Substitutions in a nanobody designed against a bacterial DUF3788 domain-containing protein

Target, the DUF3788 domain-containing protein: MEDLLKEETYSFVSPRDKKFIIAFDAEMDRLGYTSNQTIGDGYCWGRKMIIYTKAGVKSKKSYARIYLRENNLILRMYFSSVDKQRQAIEQAPDYIQQAFTGDYGACKHCHNMKEDSSCSHRKSYTIHGKQYEFCDGFAFWFFSPDLARIPEYIKLFLAFYPEKRKK

Starting nanobody, numbered sequentially along the chain: QVQLAETGGGLVQPGGARTLSCAASESLSNINLMGWYRQAPGKPRELVAEIDNDGYTRYGDSLKGRFTISRDNAANTVNLQMNNLAPEDTALYYCNALILRGREVYDYWGQGTQVTVSS

Predicted starting complex, target first:
Amino acid sequence: MEDLLKEETYSFVSPRDKKFIIAFDAEMDRLGYTSNQTIGDGYCWGRKMIIYTKAGVKSKKSYARIYLRENNLILRMYFSSVDKQRQAIEQAPDYIQQAFTGDYGACKHCHNMKEDSSCSHRKSYTIHGKQYEFCDGFAFWFFSPDLARIPEYIKLFLAFYPEKRKK
Amino acid sequence: QVQLAETGGGLVQPGGARTLSCAASESLSNINLMGWYRQAPGKPRELVAEIDNDGYTRYGDSLKGRFTISRDNAANTVNLQMNNLAPEDTALYYCNALILRGREVYDYWGQGTQVTVSS
């Protein structure tokens, strides 16, 4: 990842944001999740994108993405069954909790939904006694992720995707 | 669709202070991240400061402690207090808003306000 980000194509990414990408990629690789050292098109979410999938399996399920943007990064992490991790979220720093208490991925922004909410992907969860909605299968959004926050991002990720014991 | 208007630029003597203000055409509660960027002639645009809906802030590395970003919900503005200005702070200062709507991310930029620090 570090050598790849030295290419002129990625000169639009600030040195600060490159440090985040390199460190986060190293942590995900250590946990068994791979970028395949590939940076693709970010479409409408950023100029470029890194996708994390589980190493050594057939599934192409996305577990996390980094969108590379001229001014900042966006980190997305894909979580289901949020209520099972309520305590971990409630005990996390505010910058973790805000991804779950914000309006990110709420069905009210879905252009494919009718007003009466008949979609089977609509899910809810409770944080600090308040109910929130999300579209199951959407990611949770972490805007302008910071190098110093990586331990908390990884702690959150492992709450949803525990490590298997190494042989 | 979101309009941003910067004010407060101008000529400042070294060691001086100035407040930039960014007025948004949409409520700040509907904007996920607002920030100030600057571009000096011949240099790339760089982050000065940003603030999210929860009041969390991030600053550019070269600006330690001299600049403060804040949000004024009553005025619907995001303000940048700049202290101890030096000639190297001379730049065009831009306001930016990042909005997530559904599955799409939108950036909106102001036209910029010039800050010139003269000797």

Every structure and outcome here is a computed prediction, not a laboratory measurement.

Variant 1. With N32Y and D52P, the nanobody's predicted grip on the target was looser than before. In the parent, N32 in CDR1 lay against target F143, and D52 in CDR2 hydrogen-bonded to target Q98. Proline cannot make that side-chain bond, but the variant could not be placed reliably, so the cause remained uncertain.

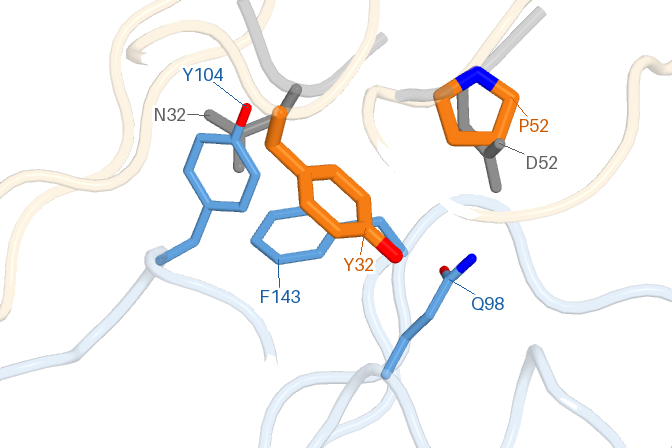
N32Y and D52P near target Q98, Y104 and F143, with old side chains gray, new ones orange and target residues blue. Each close-up shows one of several predicted models, with close polar atoms joined by dashes; the discussion ignores those that don't recur across predictions.

Variant 2. N32Y was paired with L33G, and predicted affinity fell far below the parent's. L33 had only grazed target N72 and S144. Again no dependable pose emerged. Tyrosine may have crowded target F143, or glycine may have loosened CDR1.

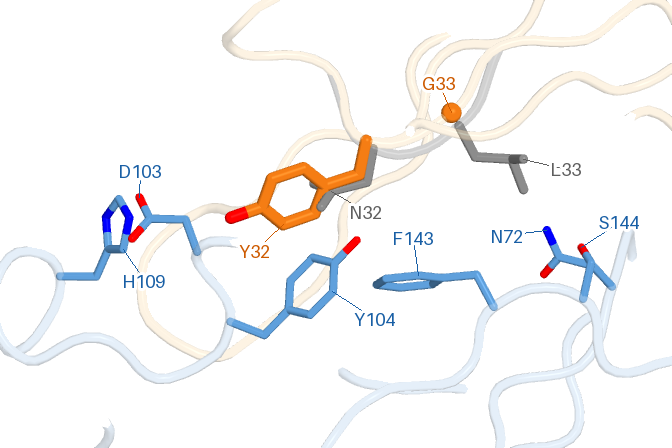
N32Y and L33G laid onto the parent's pose, near target N72, F143 and S144.

Variant 3. Given D54E, R58N, L98F and D107T, modelled binding dropped sharply. In the parent, D54 brushed target Q98, L98 rested on target F143, and R58 and D107 formed salt bridges with target D17 and R69, respectively. Removing both charged partners was a plausible cost, though there was no reliable pose to confirm it.

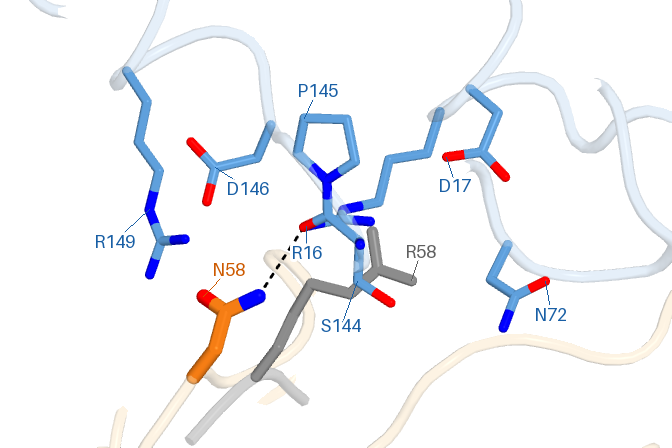
R58N near target R16, D17, S144 and D146.

Variant 4. With L100Y and R103W in CDR3, predicted binding suffered greatly. L100 had nestled against the target's aromatic Y104, W141 and F143, while R103 lay on target F138 and hydrogen-bonded to target W45 through its backbone. The new rings may have fitted poorly, but their placement was uncertain.

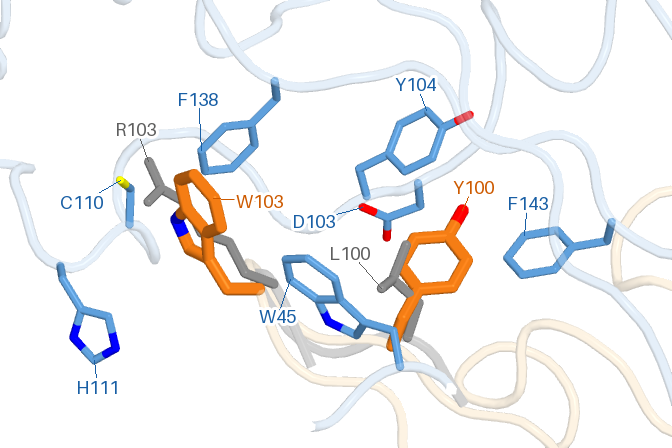
L100Y and R103W near target W45, Y104, F138 and F143.

Variant 5. The D54S variant's predicted grip was far tighter than before. Where aspartate had scarcely reached target Q98, serine packed against it and hydrogen-bonded through both backbone and side chain. Binder R58 also gained a hydrogen bond to target S144. A small, neutral hydroxyl probably suited this spot better than a carboxylate, especially with target D94 nearby. This variant became the parent.

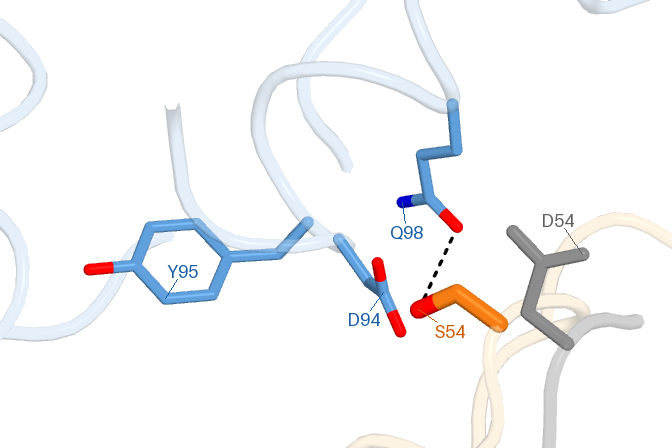
D54S near target D94, Y95 and Q98.

Variant 6. L33N, Y56A, R58D and L98I were combined, and computed affinity decreased steeply. Alanine removed the ring that had lain against target Y95 and R149, and aspartate reversed the charge that had paired with target D17. Either could have mattered, as could the two leucine substitutions; no trustworthy pose was obtained.

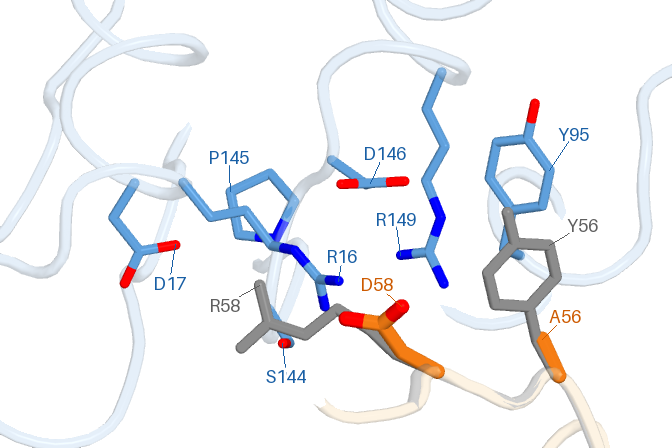
Y56A and R58D laid onto the parent's pose, near target R16, D17, Y95 and R149.

Variant 7. Given Y56Q and R58H in CDR2, predicted binding dropped. Q56 kept contact with target R149 but not Y95. H58 hydrogen-bonded to target D146 but gave up the links to target D17 and S144. Target R16 gained a salt bridge with binder E50 while losing its bonds to binder Y59 and D61. The new interactions apparently did not repay the losses.

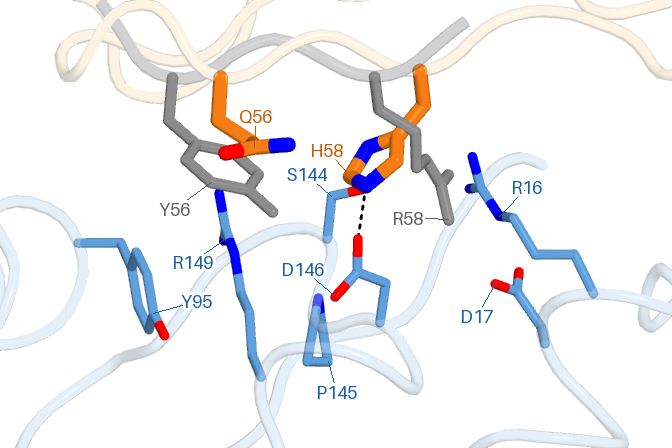
Y56Q and R58H near target R16, D17, Y95, D146 and R149.

Variant 8. With L100W alone, modelled binding suffered badly. Tryptophan touched target G102, Y104 and F143 but lost leucine's contact with target W141. Binder N32 also came away from target F143, and binder R58 traded its bond to target S144 for one to the backbone of P145. The larger ring probably could not sit where leucine had.

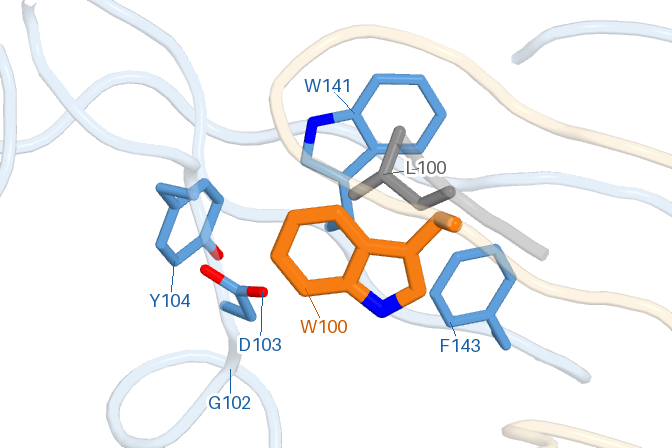
L100W near target G102, Y104, W141 and F143.

Variant 9. The N53T variant's predicted grip was about as tight as before. Threonine in CDR2 hydrogen-bonded to target Q98, which asparagine had only skimmed, but binder S54 stopped packing against that residue. Gain and loss may have cancelled, and the parent was retained.

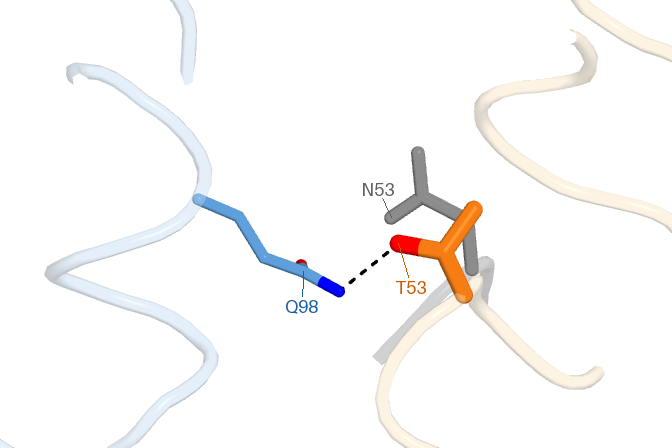
N53T beside target Q98.

Variant 10. L98V and R103G were introduced into CDR3, and predicted affinity increased. V98 still rested on target F143. G103 lost the contact with target F138 but kept the hydrogen bond to target W45, which needed only the backbone. Binder E104 gained packing and a salt bridge with target K108, perhaps because the loop could settle differently. Neither substitution could be credited alone, and both passed into the new parent.

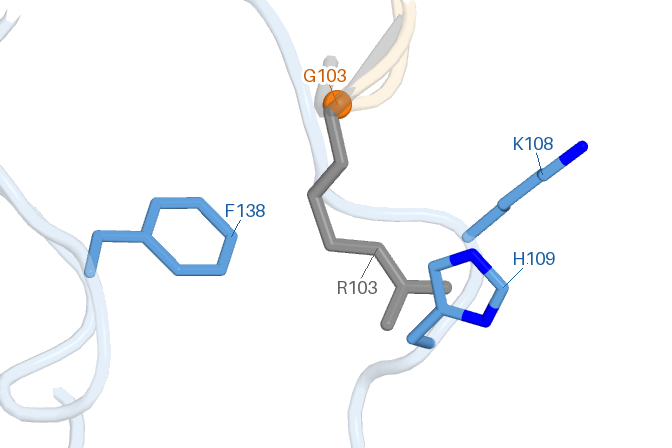
R103G near target K108, H109 and F138.

Variant 11. Given N32R, L33M, R58P and V105W, expected binding dropped sharply. The parent's N32 and L33 had lain on target F143 and S144, and V105 against target I74 and W141. Tryptophan may have been too bulky there, and proline could not replace R58's salt bridge and hydrogen bond. Without a credible pose, these remained conjectures.

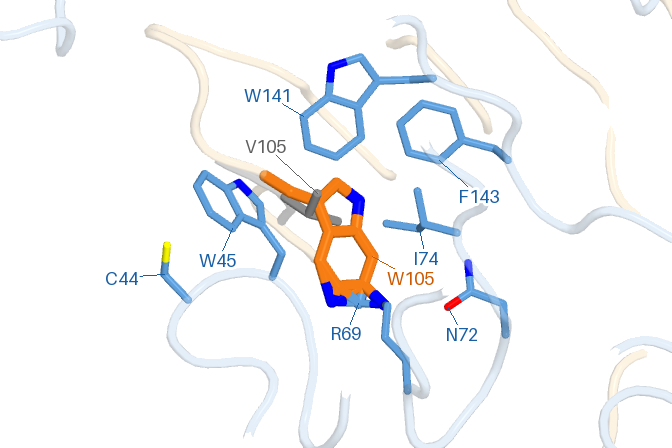
V105W near target W45, R69, I74 and W141.

Variant 12. With Y56K, R58D, L100G and D107F, predicted binding suffered greatly. The pose shifted, and new salt bridges joined K56 to target D146 and D58 to target R16. However, K56 lay near the like-charged target R149, the bridges to target D17 and R69 disappeared, and G100 hardly reached the target's aromatic cluster. The new charge pairs seemingly could not offset so much lost packing and bonding.

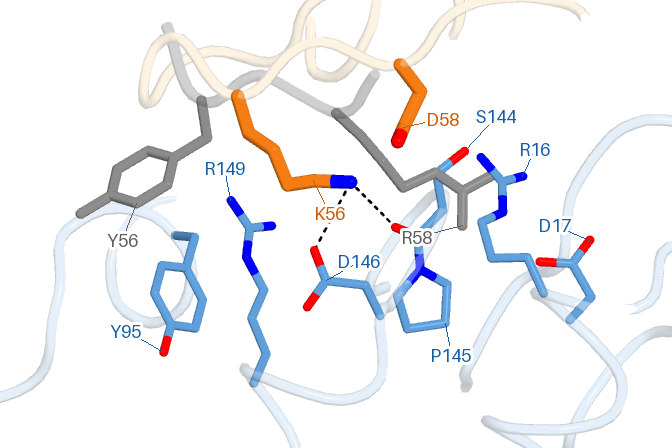
Y56K and R58D near target R16, D17, D146 and R149.

Variant 13. For Y56F, R58K, E104K and V105P together, the predicted grip was tighter than before. F56 moved from target Y95 to D146 and R149, while binder S54 gained contact with Y95. K58 kept the links to target D17 and S144 and added hydrogen bonds to the target backbone at S144 and P145, where carbonyl oxygens would suit its ammonium group. P105 left target W141 but packed against W45, R69 and I74.

These gains apparently outweighed the loss of the salt bridge from binder position 104 to target K108, and of hydrogen bonds from binder D52 and Y59 to target Q98 and R16, respectively. All four substitutions were carried forward, their separate effects unknown.

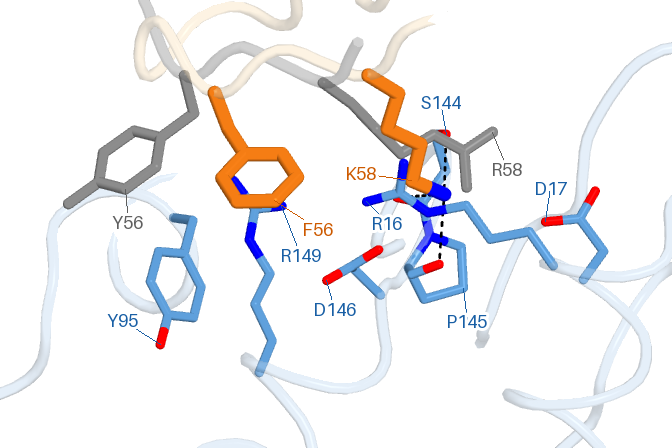
Y56F and R58K near target D17, S144, P145, D146 and R149.

Variant 14. G102S and G103D were made in CDR3, and predicted affinity roughly matched the parent's. Serine, like glycine, only grazed target H109. D103 kept the backbone bond to target W45 and added a salt bridge with target R76, possibly at an offsetting cost in desolvation or loop flexibility. Neither was kept.

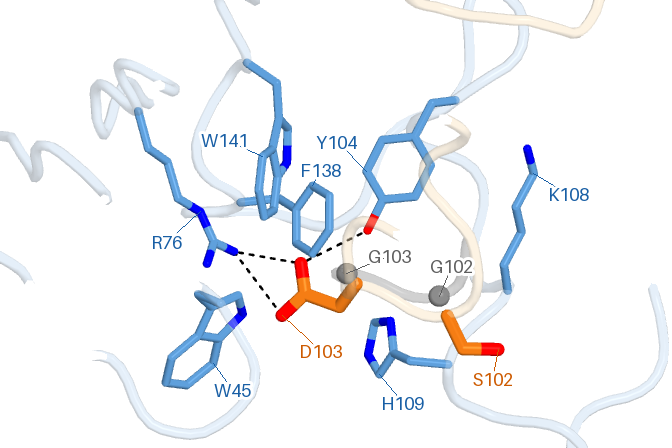
G102S and G103D near target W45, R76 and H109.

Variant 15. Given N53T in this newer parent, modelled binding stayed about level. N53 already hydrogen-bonded to target Q98 through its backbone, so threonine merely exchanged one bond for another. The parent was unchanged.

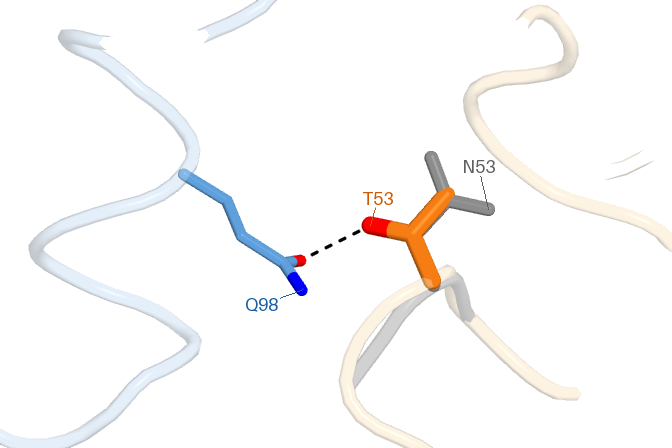
N53T next to target Q98.

Variant 16. With N53T and Y106V, predicted binding was essentially unaffected. T53 again bonded to target Q98, and neither residue at CDR3 position 106 made lasting contact with the target. The pair was not adopted.

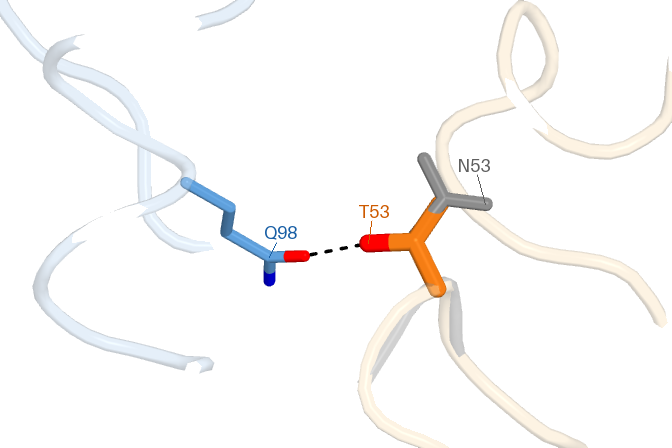
N53T with target Q98.

Variant 17. With L33Y, N53Y, G103F and P105D, the predicted grip was far looser than before. Three rings were introduced at positions that had contacted target S144, Q98 and W45, respectively, and a charge replaced the proline lying against target W45, R69 and I74. Crowding and burial of that charge were possible causes, but the pose was too uncertain to tell.

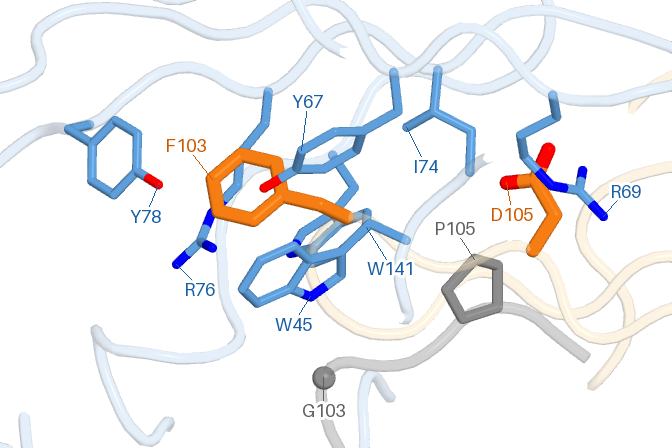
G103F and P105D laid onto the parent's pose, near target W45, R69, I74 and W141.

Variant 18. N30S, N53T, K104A and Y106V were combined, and computed affinity was close to the parent's. Binder positions 30 and 106 made no stable target contact, T53 bonded to target Q98, and A104 touched target C44 as lysine had. The lysine's charge therefore seemed dispensable. The parent was retained.

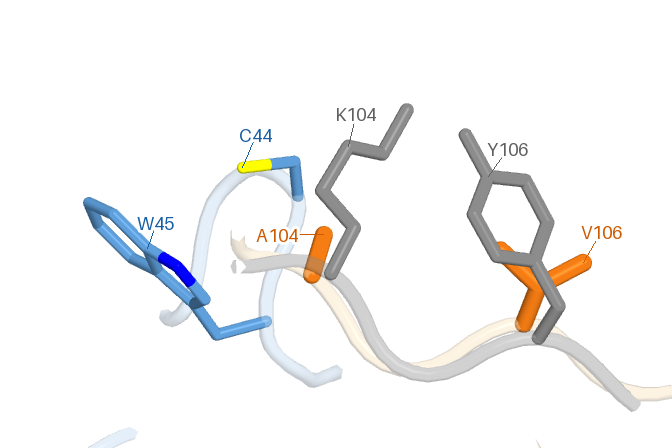
K104A and Y106V, shown with target C44 and W45.

The best design was variant 13, carrying D54S, Y56F, R58K, L98V, R103G, E104K and V105P. It was predicted to bind far better than the starting nanobody, with a confidently modelled interface.

Final nanobody: QVQLAETGGGLVQPGGARTLSCAASESLSNINLMGWYRQAPGKPRELVAEIDNSGFTKYGDSLKGRFTISRDNAANTVNLQMNNLAPEDTALYYCNAVILRGGKPYDYWGQGTQVTVSS

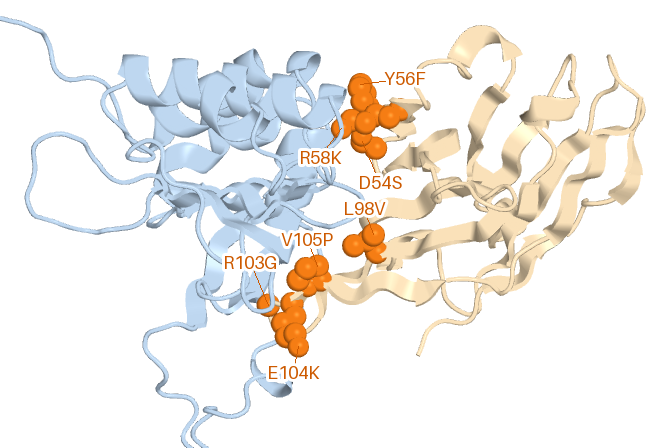
The final complex, with the target pale blue, the binder pale orange and side chains that differ from the start as orange spheres.

Overall, the predictions favored modestly sized nonpolar side chains in CDR3: leucine at 100 against target Y104, W141 and F143, valine at 98 against F143, and proline at 105 against W45, R69 and I74. Binder position 103 bonded to target W45 through its backbone and needed no side chain, while binder D107 paired with target R69.

In CDR2, they favored serine at 54, which in the final model packed against target D94 and Y95 and hydrogen-bonded to target R149, itself paired with binder D52. The best designs also had an aromatic ring at 56 and a long, positive side chain at 58 reaching target D17 and S144, despite nearby target R16. Binder positions 30, 53, 102, 104 and 106 tolerated certain substitutions with little predicted effect.

The clearest things to avoid were tryptophan at binder position 100 and aspartate at 54. The predictions also disfavored replacing N32, removing the charge at 58 or 107, and placing large rings at 103 or 105, although those changes were seen only in combinations.